# Substitutions in a minibinder against an HU family DNA-binding protein

Target, an HU family DNA-binding protein: MHEELVDHLTRSTPLSRGEALRVVQDVLAFFDETTQDFVRRRHRELQAQGLTNTTIFGRIEADLRYRAVAPPELTLRQLRRMVYG

Starting binder: SSDKLGKLKKRVLGDSSDLKNVQQKVRGYNGKKQYELIIETIKFIAEILKNPDESEEKIEKKIKKFVKKLEKKVDKIEEEIEKEAEKEEKKKKQ

All structures and outcomes here come from computational predictions of the binding interface, not from measurements.

## Trial 1

Once L13M+I38R is made, the binder is predicted to grip the target more loosely than the starting design, which remains the reference. In the reference, binder L13 rests against target D26, V27 and F30, and binder I38 against target V27, L28 and F31. The variant cannot be placed reliably. Burying a charged arginine in that nonpolar patch is a plausible cause, though the methionine may contribute.

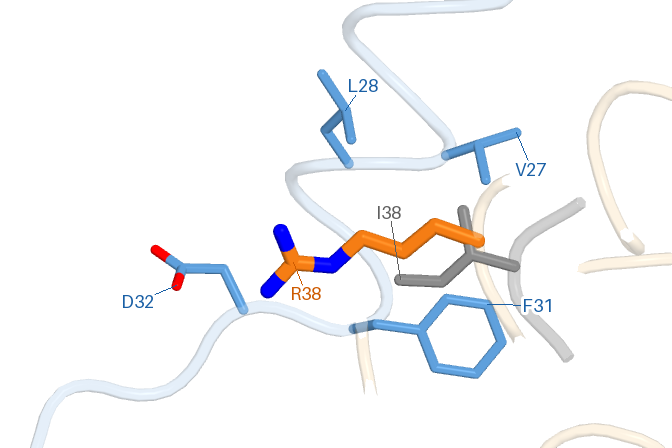
Binder I38R, old side chain gray and new orange, with target V27, L28, F31 and D32 in blue. Throughout, dashed lines are the polar contacts of just the one model drawn; a bond that most other predictions lack is treated as absent in the text.

## Trial 2

The K9L+G28H+I38G+T41I variant is predicted to keep its affinity and is not carried forward. Binder position 9 trades a salt bridge with target D26 for packing on R22. Binder H28 reaches target F38 and R42 and hydrogen-bonds to R41 and E45. Binder G38 gives up the isoleucine's packing, while I41 meets target V27 and F31 as threonine does. Gains and losses may cancel.

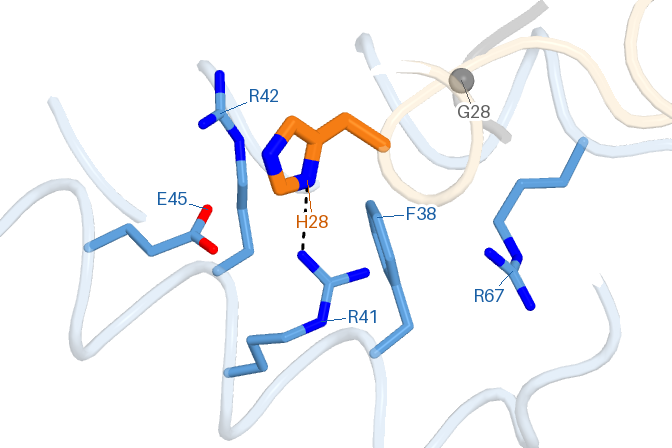
Binder G28H with target F38, R41, R42, E45 and R67.

## Trial 3

Q23Y+Q34L in the binder: likely a poorer binder than the reference, which stays. Binder Q23 and Q34 hydrogen-bond to the target backbone at F30 and F31, respectively. The variant's position is uncertain, so the loss of these two amide side chains is only a possible explanation.

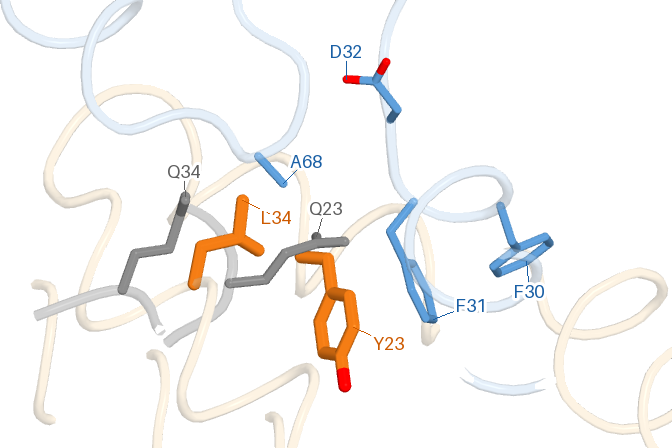
Binder Q23Y+Q34L with target F30, F31, D32 and A68.

## Trial 4

With L13F, the binder is expected to hold the target about as tightly as the reference does. Phenylalanine covers the same target residues as leucine, D26, V27 and F30, so the ring seems to fit without adding anything. Leucine stays.

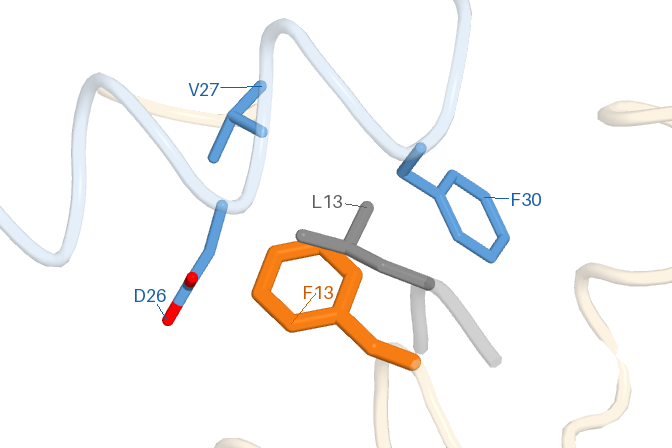
Binder L13F with target D26, V27 and F30.

## Trial 5

The Q23S+G28A+G31L+A46D variant loses predicted affinity and is dropped. It yields no dependable bound structure. Serine may be too short to keep binder Q23's hydrogen bond to target F30, and binder D46 would bring a charge near the target's nonpolar L9. No single substitution can be blamed.

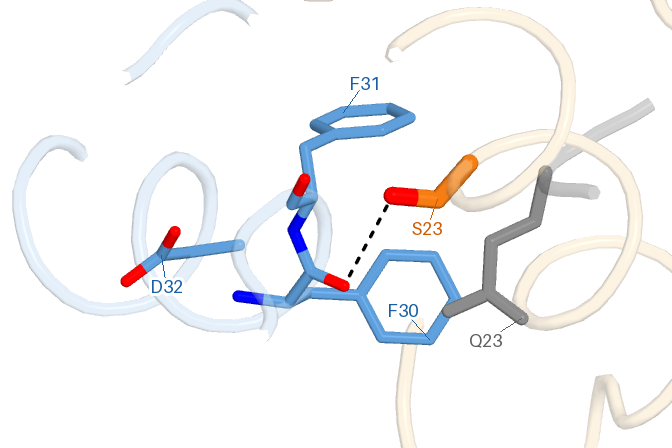
Binder Q23S with target F30, F31 and D32.

## Trial 6

V26K+I38F likely makes a poorer binder than the reference, which stands. Binder V26 and I38 both lie against target F31, and the variant's contacts cannot be modelled with confidence. A charge beside that ring, crowding from the new phenylalanine, or both could disturb the fit.

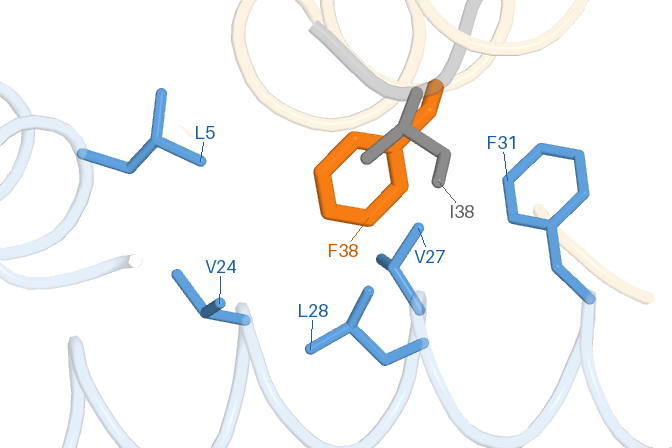
Binder I38F with target L5, V24, V27, L28 and F31.

## Trial 7

Once Y29A is made, the predicted grip is about as tight as the reference's, and tyrosine is retained. Binder Y29, in a loop, only grazes target Y66, R67 and A68, and alanine still grazes Y66. The tyrosine ring apparently contributes little here.

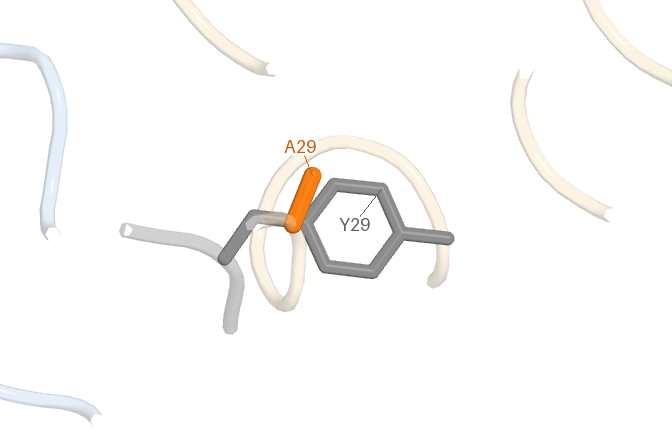
Binder Y29A, with the old binder laid onto the new pose and no target residue close enough to draw.

## Trial 8

The L37F variant gains a great deal of predicted affinity and becomes the reference. Binder L37, on helix 3, hardly reaches target F31, whereas phenylalanine packs against it. The gain belongs to this substitution alone, probably because the larger, flat side chain closes a gap and pairs two aromatic rings.

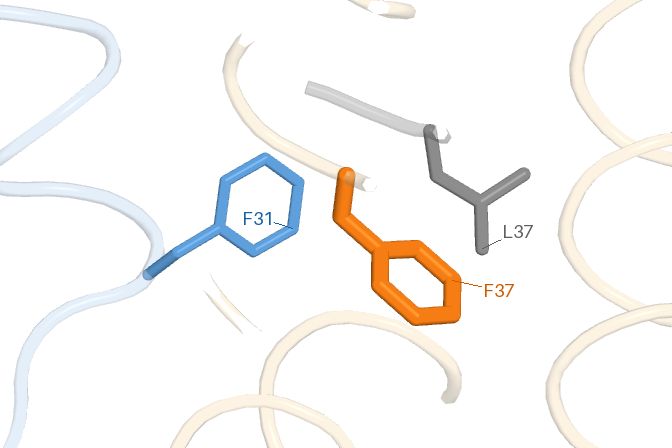
Binder L37F with target F31.

## Trial 9

K50Q+I77F in the binder: likely on par with the reference, and not adopted. Binder K50 only brushes target S12, while glutamine packs there and hydrogen-bonds to its backbone. Binder position 77 makes no lasting target contact either way. The new bond may do little more than replace one to water.

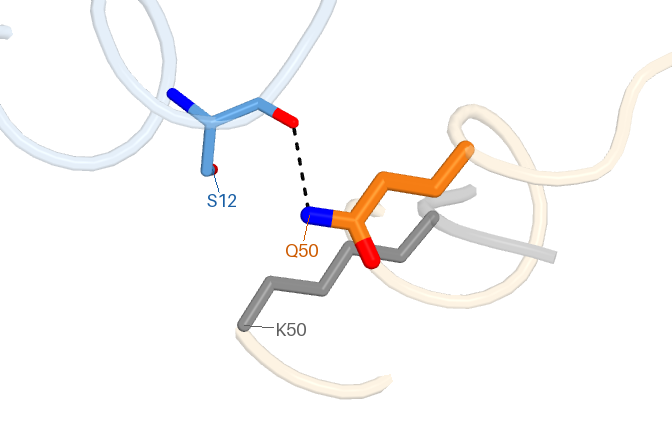
Binder K50Q with target S12.

## Trial 10

With Q23F+G28L+Y29K+L49E, the binder is predicted to grip far more loosely than the reference, which stays. No trustworthy pose emerges. Phenylalanine cannot reproduce binder Q23's hydrogen bond to target F30, and glutamate puts a charge where binder L49 meets target T13 and L15. Either could hurt, as could the other two substitutions.

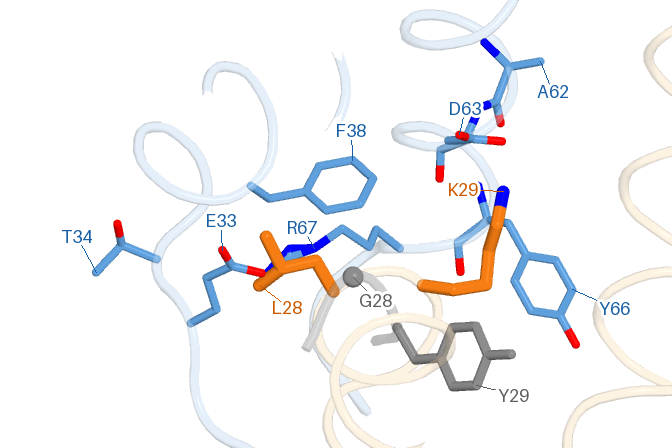
Binder G28L+Y29K, laid onto the earlier design's pose, with target residues including F38, D63, Y66 and R67.

## Trial 11

The Y29F+A85L variant gains affinity in the prediction, and both substitutions join F37 in the reference. Binder position 29 still only skims the target, and position 85 has no steady contact before or after. Elsewhere, binder R27 shifts a hydrogen bond from the backbone of target A29 to D32, and binder N30 settles against target Y66, while other contacts lapse. These changes do not clearly explain the gain.

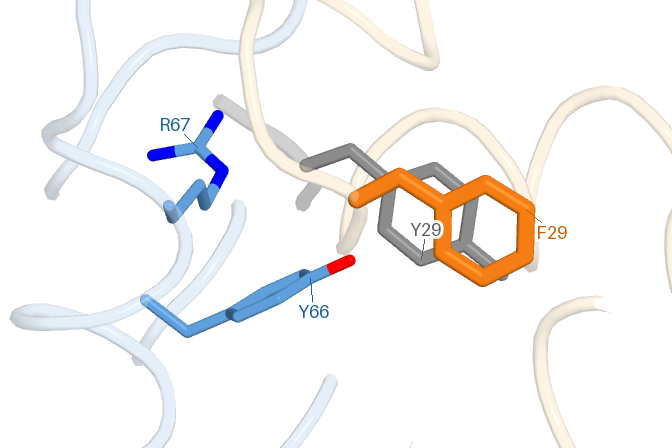
Binder Y29F with target Y66 and R67.

## Trial 12

R27K+F29D+A46S+K50S: likely a far poorer binder than the reference, and discarded. Binder R27 hydrogen-bonds to the backbone of target F30 and D32; lysine, lacking the branched guanidinium group, makes neither bond. Binder D29 makes little contact, and nearby N30 and G31 release target V69. Both serines hydrogen-bond to target S12, but the losses around the loop seem to outweigh this.

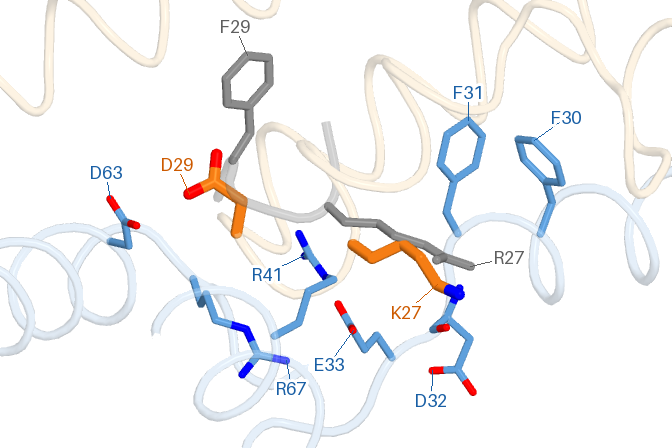
Binder R27K+F29D with target residues including F30, F31, D32, E33 and R67.

## Trial 13

Once L19M+G28F+G31E+K33R is made, the binder is predicted to grip more tightly than the reference, and replaces it. Binder M19 adds target F31 to leucine's contact with F30. Binder F28 packs against target F38, R42, D63 and Y66, a surface glycine scarcely reaches. Binder R33, unlike the mostly unengaged lysine, hydrogen-bonds to the backbone of target V69 and A70 and lies on P71.

Binder E31 meets target T34, but loses glycine's backbone bond to target V69 and sits near the like charge of target D32. Not every substitution need be helping.

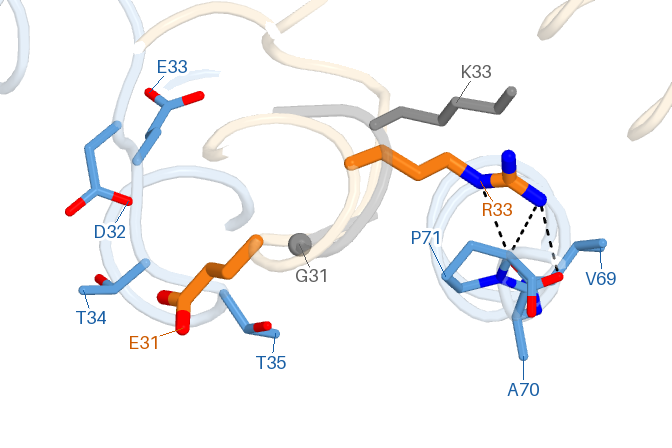
Binder G31E+K33R with target residues including D32, T34, V69, A70 and P71.

## Trial 14

The R33T variant loses predicted affinity, so arginine stays. Threonine drops both bonds to the backbone of target V69 and A70 and only just meets P71. A new salt bridge from binder K32 to target E73 does not compensate. Arginine's reach and hydrogen-bond donors appear to suit this target loop.

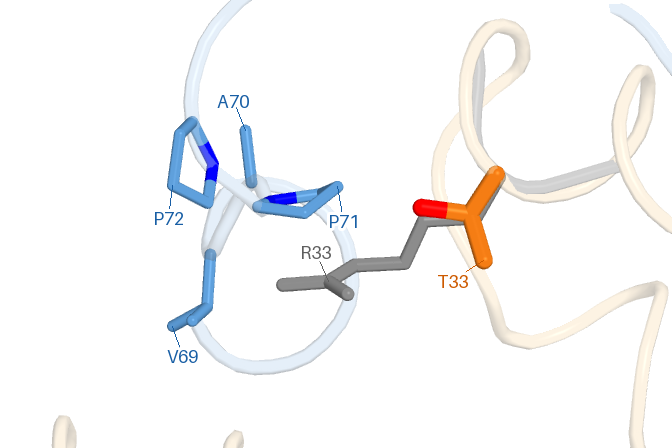
Binder R33T with target V69, A70, P71 and P72.

## Trial 15

I38Y+I42Y in the binder: likely far poorer than the reference, which stands. The isoleucines fill a nonpolar target surface formed by L5, L9, V24, V27, L28 and F31. Binder Y38 loses target F31, while binder Y42 loses target V27 and gains hydrogen bonds to L5 and H8. Binder K9 and I45 also leave target V23, suggesting that the bulky rings wedge the helices apart.

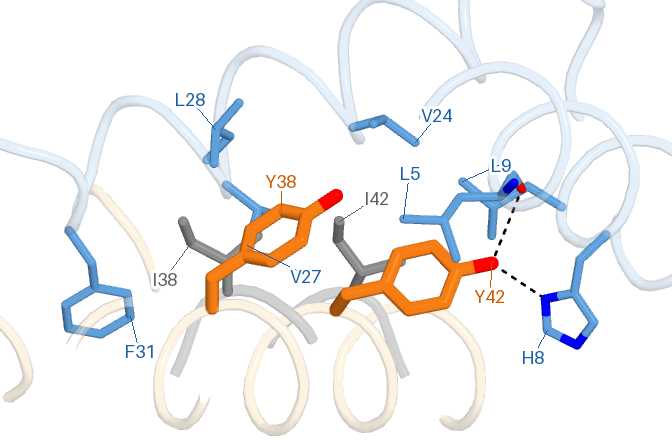
Binder I38Y+I42Y with target L5, H8, L9, V24, V27, L28 and F31.

## Trial 16

With R27A+F29W+N30D+F37E, the modelled grip is far looser than the reference's, and nothing is kept. Binder R27 and N30 normally hydrogen-bond to the target backbone, and binder F29 and F37 rest on target Y66 and F31, respectively. The variant has no reliable placement. Removing the arginine and putting a charge against target F31 are both plausible causes.

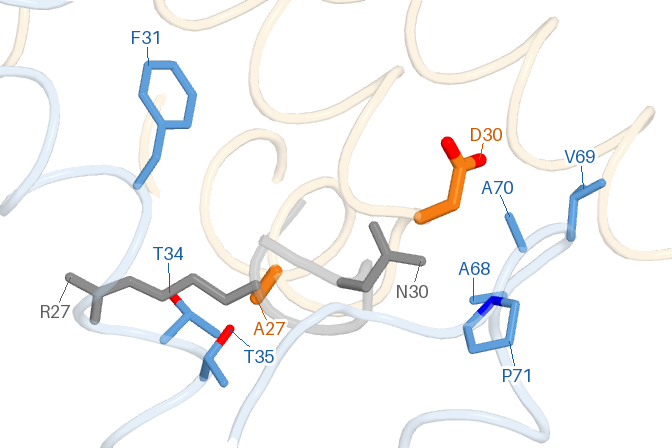
Binder R27A+N30D with target residues including F31, T34, A68 and V69.

## Trial 17

The F37L variant is computed to lose affinity, so phenylalanine stays. Leucine again falls short of packing on target F31, and binder F29 and N30 lose hydrogen bonds to target R67 and V69, respectively. This reversal supports the value of the ring in a second background.

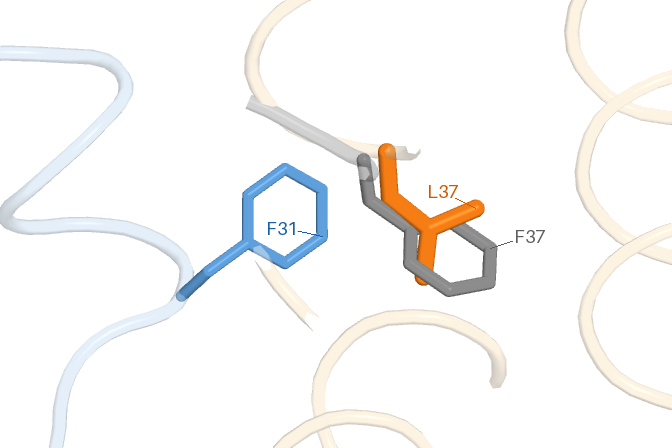
Binder F37L with target F31.

## The best design and what the target wants

The best design comes from trial 13 and carries L19M+G28F+Y29F+G31E+K33R+L37F+A85L. It is predicted to bind far better than the start, with a confidently modelled interface.

Final binder: SSDKLGKLKKRVLGDSSDMKNVQQKVRFFNEKRQYEFIIETIKFIAEILKNPDESEEKIEKKIKKFVKKLEKKVDKIEEEIEKELEKEEKKKKQ

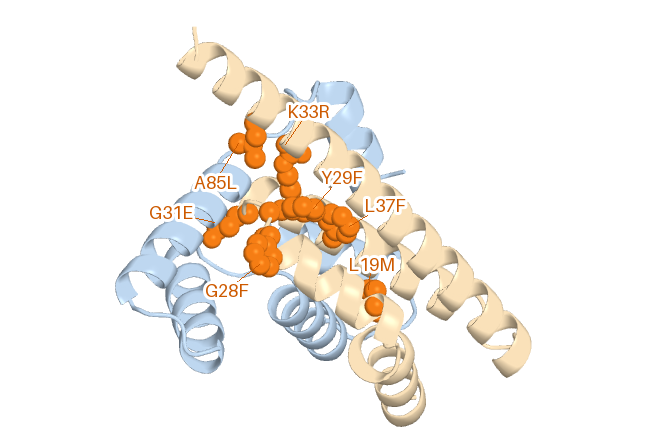
The final complex, target pale blue and binder pale orange, with side chains that differ from the start as orange spheres.

The predictions favor a nonpolar binder face over target V27, L28, F30 and F31. Phenylalanine at binder position 37 has the clearest support. Isoleucine suits binder positions 38 and 42, while position 13 accepts leucine or phenylalanine.

Beside that face, they favor polar side chains that reach the target backbone. Binder R33 is supported by a single substitution, and Q23 and R27 only by combined ones. Binder M19, F28, F29 and L85 all pack on the target in the final model, the latter three around target Y66, but their individual contributions are unresolved.

Variants with charges on the nonpolar face, or with larger residues at binder positions 38 and 42, fare worse, although each carries several substitutions. Extra hydrogen bonds to target H8 or S12 bring no evident benefit. The predictions favor preserving the close nonpolar fit over adding such bonds.